# Minibinder mutations against a bacterial dinitrogenase iron-molybdenum cofactor biosynthesis domain-containing protein

The binder covered a target surface made up of helices, a short stretch of strand and loops near both termini, where hydrophobic side chains mixed with glutamines and exposed backbone. It presented two helices and was 64 residues long. All structures and binding effects here were computed from models, not measured.

Target sequence: MNPLIAVTSQNRKTVTSHAGLCRKFWLYPIENGMPGERRLVELAKDESFRATPGGLPAALTGITAFISQGMGQGMLMRLQRMGVQGWITAEADPDAAVQAFLRGEASAQPEEHGPEQDHDHEDEDED

Starting binder: MNLELFRFYYFQLRRLERQLERMRREARRSGGRGANSRRERAFYRILLNQYFRVRRRLERVLRQ

A model of the two together, with the target as the first chain:
Amino acid sequence: MNPLIAVTSQNRKTVTSHAGLCRKFWLYPIENGMPGERRLVELAKDESFRATPGGLPAALTGITAFISQGMGQGMLMRLQRMGVQGWITAEADPDAAVQAFLRGEASAQPEEHGPEQDHDHEDEDED
Amino acid sequence: MNLELFRFYYFQLRRLERQLERMRREARRSGGRGANSRRERAFYRILLNQYFRVRRRLERVLRQ
Repeated sequence: MNPLIAVTSQNRKTVTSHAGLCRKFWLYPIENGMPGERRLVELAKDESFRATPGGLPAALTGITAFISQGMGQGMLMRLQRMGVQGWITAEADPDAAVQAFLRGEASAQPEEHGPEQDHDHEDEDED
Repeated sequence: MNLELFRFYYFQLRRLERQLERMRREARRSGGRGANSRRERAFYRILLNQYFRVRRRLERVLRQ
């Protein structure tokens, strides 16, 4: 199964700075170690990470990596549980972000918990 | 063996190895007592789990 990389891009032009607020993503199939033709996907109105506890929105089925300019530790933990690699980029251009990921650049650190984010609605790990 | 999939997971694994090593070095320098040490340990655990999952995927590719 070929790898599939999602990049947050609410405005369709740049990588989104806060993954949890994003509803539009570029999907990049990886072919021969290189990005193939990207396609834009949008979450349905009743889809969201918040509405899909412990899983992925249907529009993102099959992704192996998830790239944004920012996401919290809770989002990273959710992605980890689903076998998806979360990666935080400094790149503003979605194509450049994918290339940096494939080149092996390190992830930036996640955002601190914000009281207004998914903190109250996503129990991170209760054990 | 699927060479494309091998290269993909191999480069992911190397990236994770380098970042985990860098974080270990930074923790040694700070003695693990920095203001953000709990956050850093939690992020390290996330990356470590990613590393083992990628390693298992790479091993599966090698057996195909």

Every mutation was made in the binder. Each mutant was built from and compared with the reference, the best design up to that point.

## 1. E4K, E40D, Q50K, R57G

Glu4 lay against target Asn32, Glu40 grazed Gln109, Gln50 rested on Gln85, and Arg57 hydrogen-bonded to the Gly83 backbone. Predicted binding was far weaker. No reliable pose emerged, and the four mutations could not be separated.

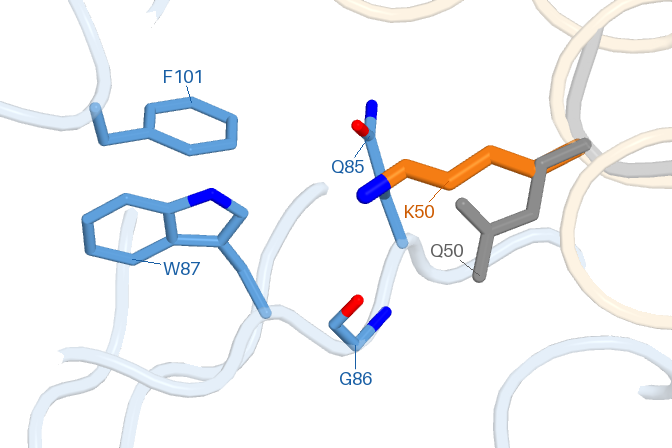
Q50K overlaid on the reference pose near Gln85 and Trp87, with the old side chain gray, the new one orange and target residues blue. These views use one predicted model apiece and draw its polar contacts as dashes; the text follows the consensus of the predictions, so the two can differ.

## 2. Q19K, A42S, R45N, V54T

Gln19 contacted target Ala106 and hydrogen-bonded to the Ser107 backbone. Ala42, Arg45 and Val54 only brushed target Gln73, Gln80 and Gln85, respectively. The mutant was predicted to bind much worse and could not be placed confidently. Gln19, with the most contact to lose, was the main suspect.

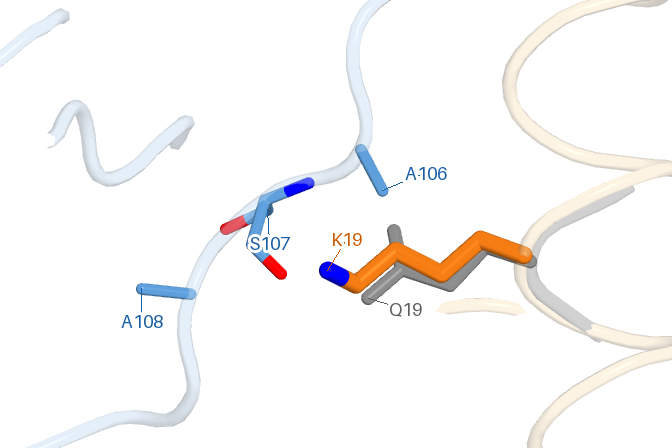
Q19K overlaid on the reference pose near target Ala106 and Ser107.

## 3. Q19K

The glutamine beside target Ala106 and Ser107 was now replaced alone. This was predicted to be strongly deleterious, again leaving no dependable pose. Lysine may have fitted the loop poorly, or added unwelcome positive charge between the binder's Arg15 and Arg22.

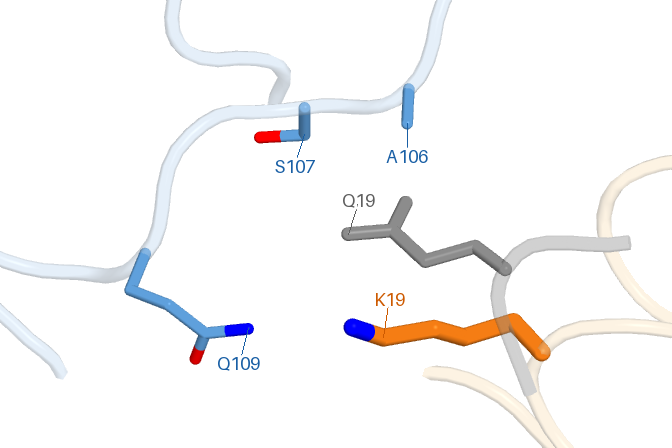
Q19K with target Ala106, Ser107 and Gln109.

## 4. N49G

Asn49 lay against target Gln80 and hydrogen-bonded to it. The mutant was predicted to bind far better and became the reference. Gly49 hardly reached Gln80, while binder Gln12 gained contact with target Gln85, and Ile46 with Gln73, although some other contacts lapsed. Glycine usually costs helix stability, but removing this side chain may have let the helices settle more comfortably on the target.

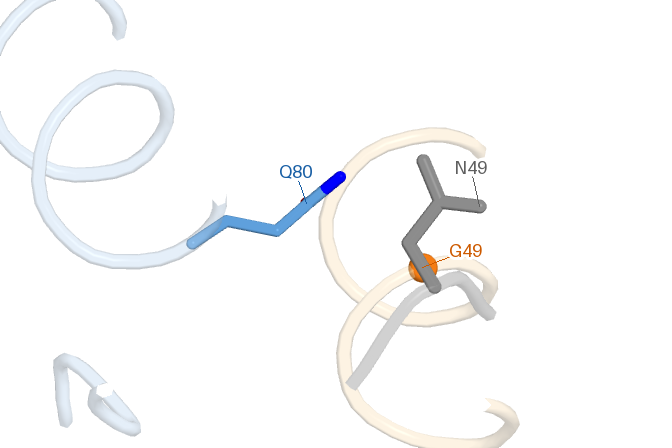
N49G beside target Gln80.

## 5. R7L, Q19H, A42S, F43V

Phe43 sat against target Leu76 and Ala108 to Pro110, and Gln19 met Ala106 and Ser107. Arg7 skimmed target Asn32 and Gly33, as Ala42 did Gln73. The set was predicted to destabilize the complex severely, and no pose was trustworthy. Valine probably could not fill the ring's space, though Q19H may also have mattered.

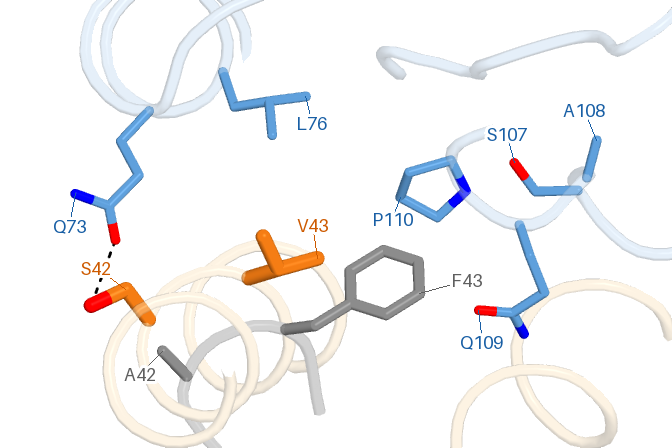
F43V and A42S with target Gln73, Leu76 and Pro110.

## 6. F11L, Q19E, A35R, F43Y

Phe11 grazed target Leu102, Ala35 had no lasting partner, and Gln19 and Phe43 held the contacts just described. The mutant was superior by the score, and all four mutations were carried forward. Leu11 reached target Arg103, Tyr43 kept Leu76 and Pro110, Glu19 only brushed Ala106, and Arg35 stayed free. Retaining a ring at 43 probably helped preserve the fit, but no single mutation could be credited.

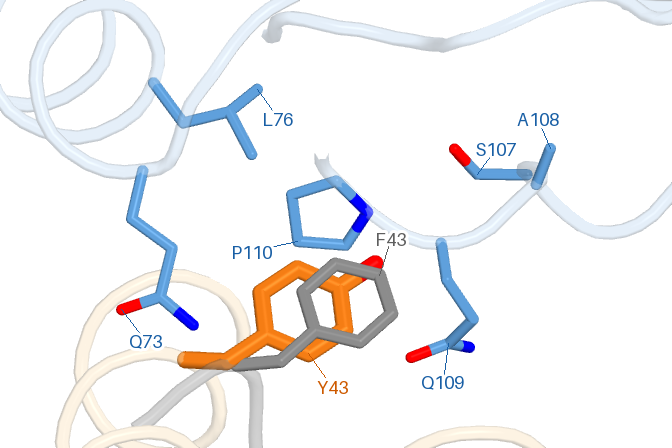
F43Y with target Leu76, Gln109 and Pro110.

## 7. Q12N, R15I

Both old residues hydrogen-bonded to target Gln85. Gln12 also touched Phe101, and Arg15 stretched across Trp87 and Gly104 to Ala106. Predicted binding became much weaker. Asn12 retained only a contact with Gln85, and Ile15 one with Gly104. The shorter side chains apparently could not bridge the target's strand and loop.

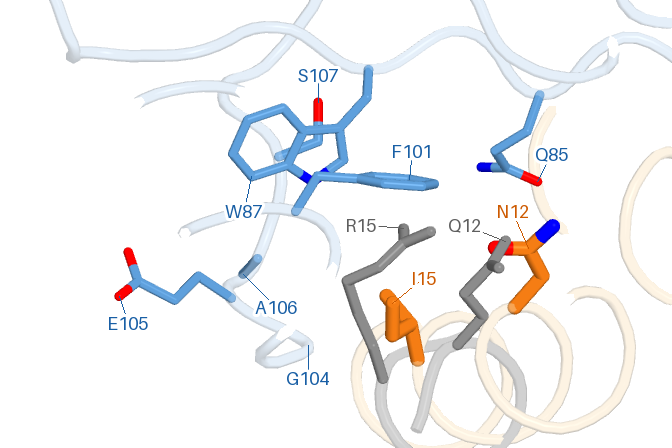
Q12N and R15I with target Gln85, Trp87, Phe101 and Gly104.

## 8. L11M, R53H

Leu11 rested on target Arg103, while Arg53 touched Gly83 and hydrogen-bonded to the Gln80 backbone. The pair was predicted to be roughly neutral and was not kept. Met11 added target Gly104, and His53 bonded to the Gly83 backbone as binder Arg57 let go of it. Gains and losses seemed to cancel.

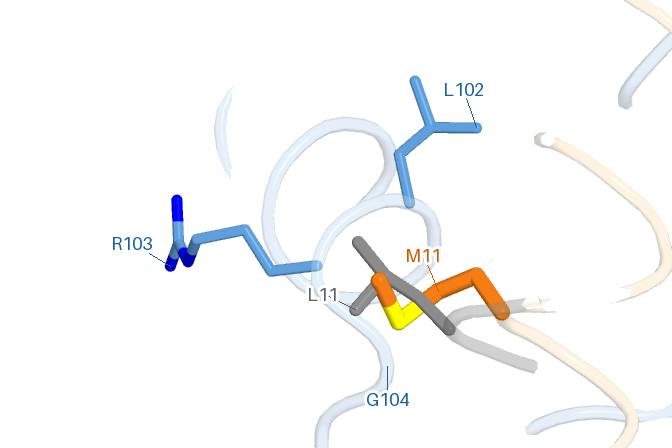
L11M with target Leu102, Arg103 and Gly104.

## 9. L11T, A42L

Leu11 contacted target Arg103, and Ala42 just reached Gln73. The mutant was markedly inferior by the score. Thr11 only skimmed target Leu102 to Gly104, whereas Leu42 pressed on Gln73 and Met77, and binder Arg39 lost target Glu112. Either the reduced packing at 11 or crowding at 42 could have been responsible.

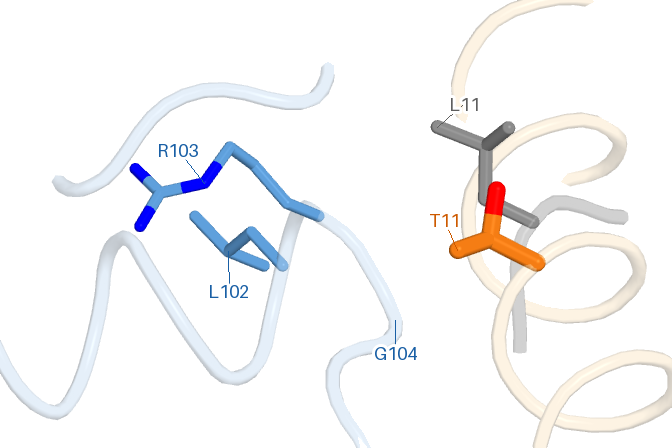
L11T beside target Leu102 to Gly104.

## 10. F8A, L16I

Phe8 nestled among target Pro3, Ile30, Phe101 and Leu102, while Leu16 grazed Gln85. The mutations were predicted to be highly deleterious, and no convincing pose remained. Emptying that hydrophobic pocket was the likelier cause, although F8A was not tested alone.

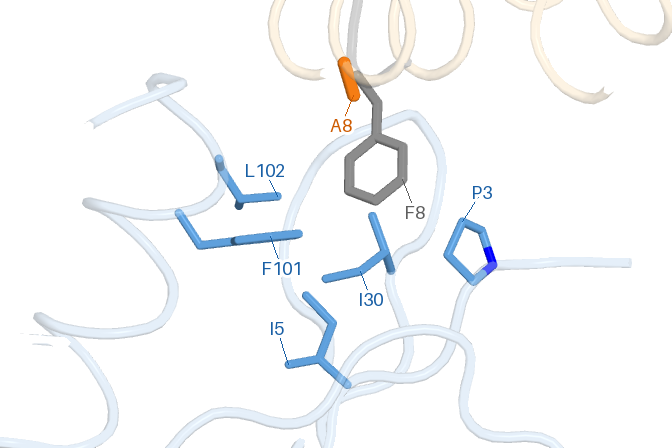
F8A overlaid on the reference pose among target Pro3, Ile30, Phe101 and Leu102.

## 11. Q12F, R57E

Gln12 touched target Phe101 and hydrogen-bonded to Gln85, and Arg57 bonded to the Gly83 backbone. This mutant was predicted to bind far worse. Phe12 contacted both Gln85 and Phe101 without a hydrogen bond, Glu57 had no stable partner, and binder Arg15 lost its bond to Gln85. Extra hydrophobic surface apparently did not replace the polar links.

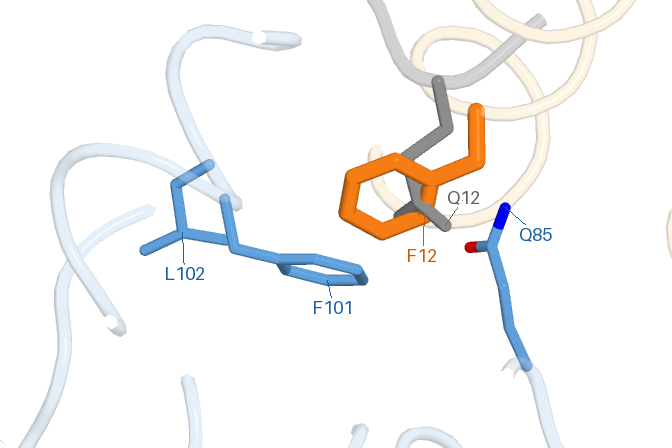
Q12F with target Gln85, Phe101 and Leu102.

## 12. L5K, F8Y, L11F, R53I

Leu5 lay on target Pro3, Phe8 filled its pocket, Leu11 met Arg103, and Arg53 bonded to the Gln80 backbone. Predicted binding was weaker. Lys5 switched to a hydrogen bond with target Asn2, Tyr8 lost Phe101, and Phe11 added Gly104. Ile53 contacted target Gln80 and Gly83, but its side chain could not hydrogen-bond. Binder Arg15 again lost its Gln85 bond, leaving several plausible causes.

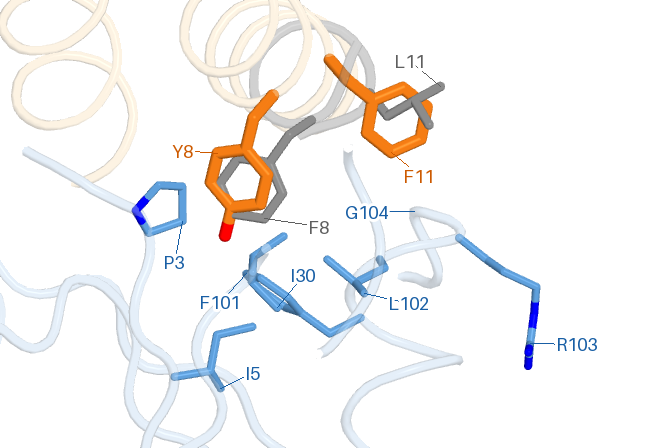
F8Y and L11F with target Pro3, Ile30 and Phe101 to Gly104.

## 13. E4A, L11T

Glu4 lay against target Asn32, and Leu11 against Arg103. The pair was predicted to stabilize the complex and became the reference. Ala4 kept Asn32, and Thr11 made only glancing contacts. Binder Arg53 gained a hydrogen bond to the target's Arg81 backbone, and Val54 reached Gln85. Removing a negative charge near target Glu31 may have helped. Since threonine was tolerated here, A42L looked the likelier problem in mutant 9.

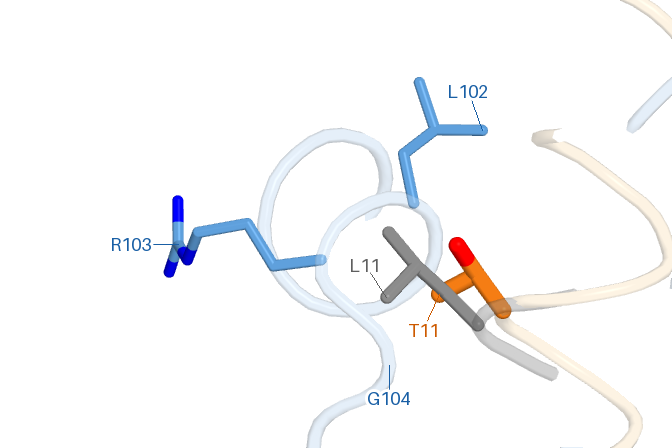
L11T with target Leu102, Arg103 and Gly104.

## 14. R15M, R22E, R39Y, Q50K

Arg15 linked target Gln85 to Trp87 and the Gly104 loop, and Arg22 grazed Ala106. Arg39 hydrogen-bonded to target Gln73, Pro110 and Glu111, while Gln50 now rested on Gln80. The mutant was predicted to bind much worse and had no credible pose. Losing two well-connected arginines could have contributed, but Q50K had also appeared in mutant 1.

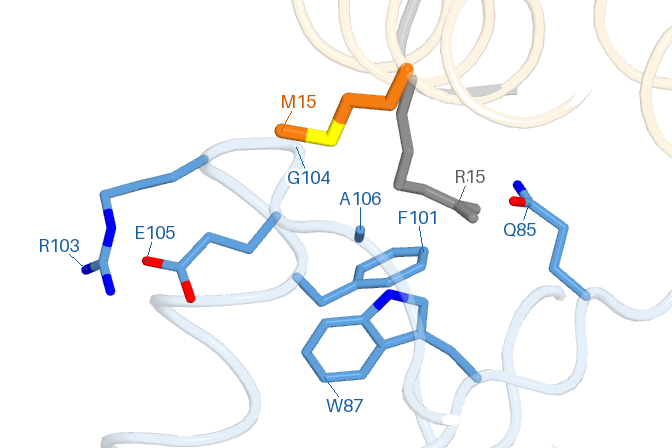
R15M overlaid on the reference pose near target Gln85, Trp87 and Glu105.

## 15. Q50K

Only Gln50, lying against target Gln80, was replaced. The mutation was predicted to be strongly deleterious, with no reliable placement. A charge was probably hard to accommodate in this part of the interface. This mutation alone could have accounted for mutants 1 and 14.

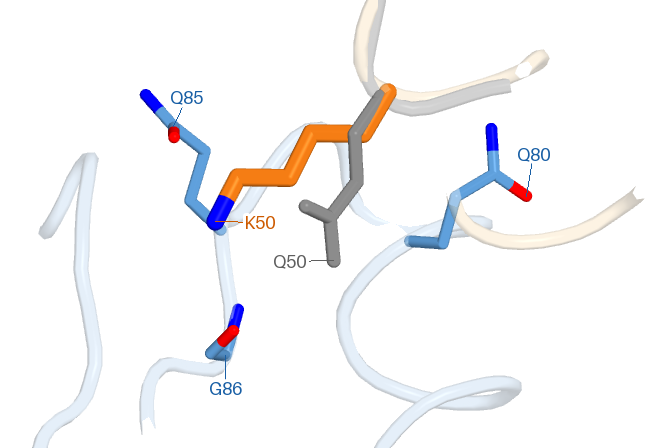
Q50K overlaid on the reference pose near target Gln80, Gln85 and Gly86.

## 16. Q50M

The same glutamine beside target Gln80 became methionine. Predicted binding was essentially unchanged, so the reference stood. Met50 kept the Gln80 contact, suggesting that the amide was dispensable and that lysine's charge had been the difficulty.

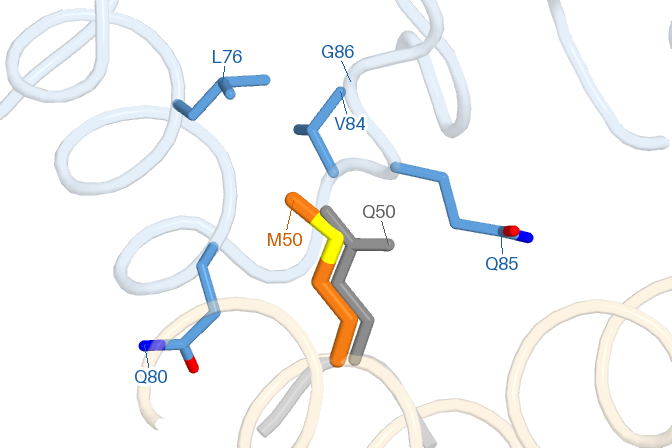
Q50M with target Leu76, Gln80 and Gln85.

## 17. F8Y, R22F, N36H, Y43K

Phe8 contacted target Pro3, Phe101 and Leu102, and Tyr43 lay on Leu76 and Pro110. Arg22 and Asn36 brushed target Ala106 and Glu112, respectively. The mutant was far inferior by the score and yielded no dependable pose. Replacing a ring with lysine on a hydrophobic patch was a plausible cause, though it was not isolated.

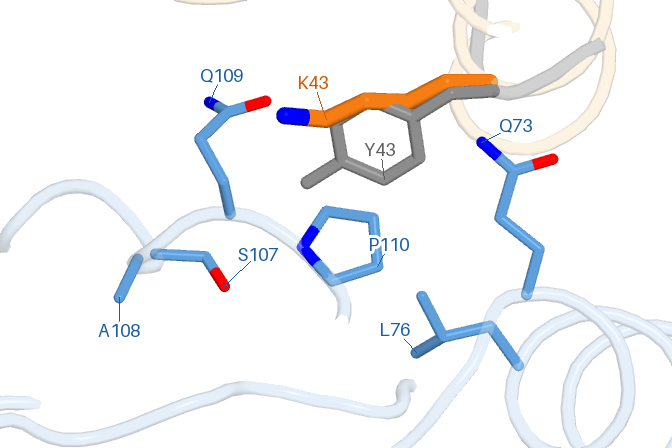
Y43K overlaid on the reference pose near target Leu76, Gln109 and Pro110.

## Final design and target preferences

Mutant 13 was the best overall, carrying E4A, L11T, Q19E, A35R, F43Y and N49G. It was predicted to bind far better than the start, with a confidently modelled interface in which Glu19 hydrogen-bonded to the target's Ser107 backbone.

Final binder: MNLALFRFYYTQLRRLERELERMRREARRSGGRGRNSRRERAYYRILLGQYFRVRRRLERVLRQ

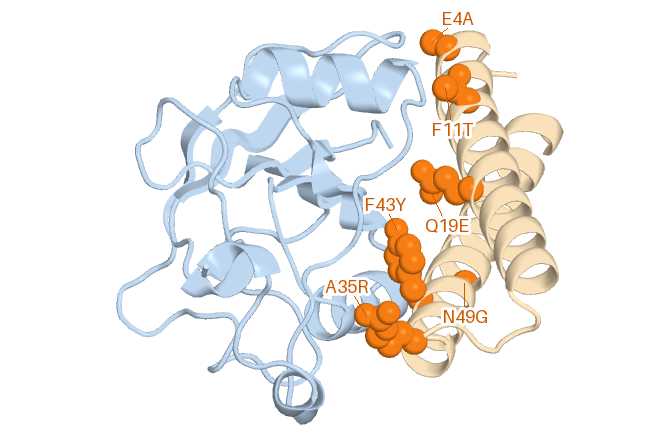
The final complex, with the target pale blue, the binder pale orange and side chains that differ from the start as orange spheres.

The predictions favored two aromatic anchors on the binder: Phe8 against target Pro3, Phe101 and Leu102, and a ring at 43 against Leu76 and Pro110. Leu5 and Ile46 added hydrophobic contact nearby. The best design also kept long polar side chains, with Gln12 and Arg15 reaching target Phe101 and Gln85, and Arg39, Arg53 and Arg57 bonding to exposed target backbone. Evidence for these roles came from modelled contacts and combined mutations.

Single mutations gave the clearest guidance. The predictions favored glycine over asparagine at 49 and uncharged glutamine or methionine at 50, and they went strongly against lysine at 19 or 50. Position 19 accepted glutamine or glutamate, and position 11 tolerated several side chains. More tentatively, they favored alanine at 4 and disfavored bulk at 42, loss of either aromatic anchor, and shortening of residues 12 and 15.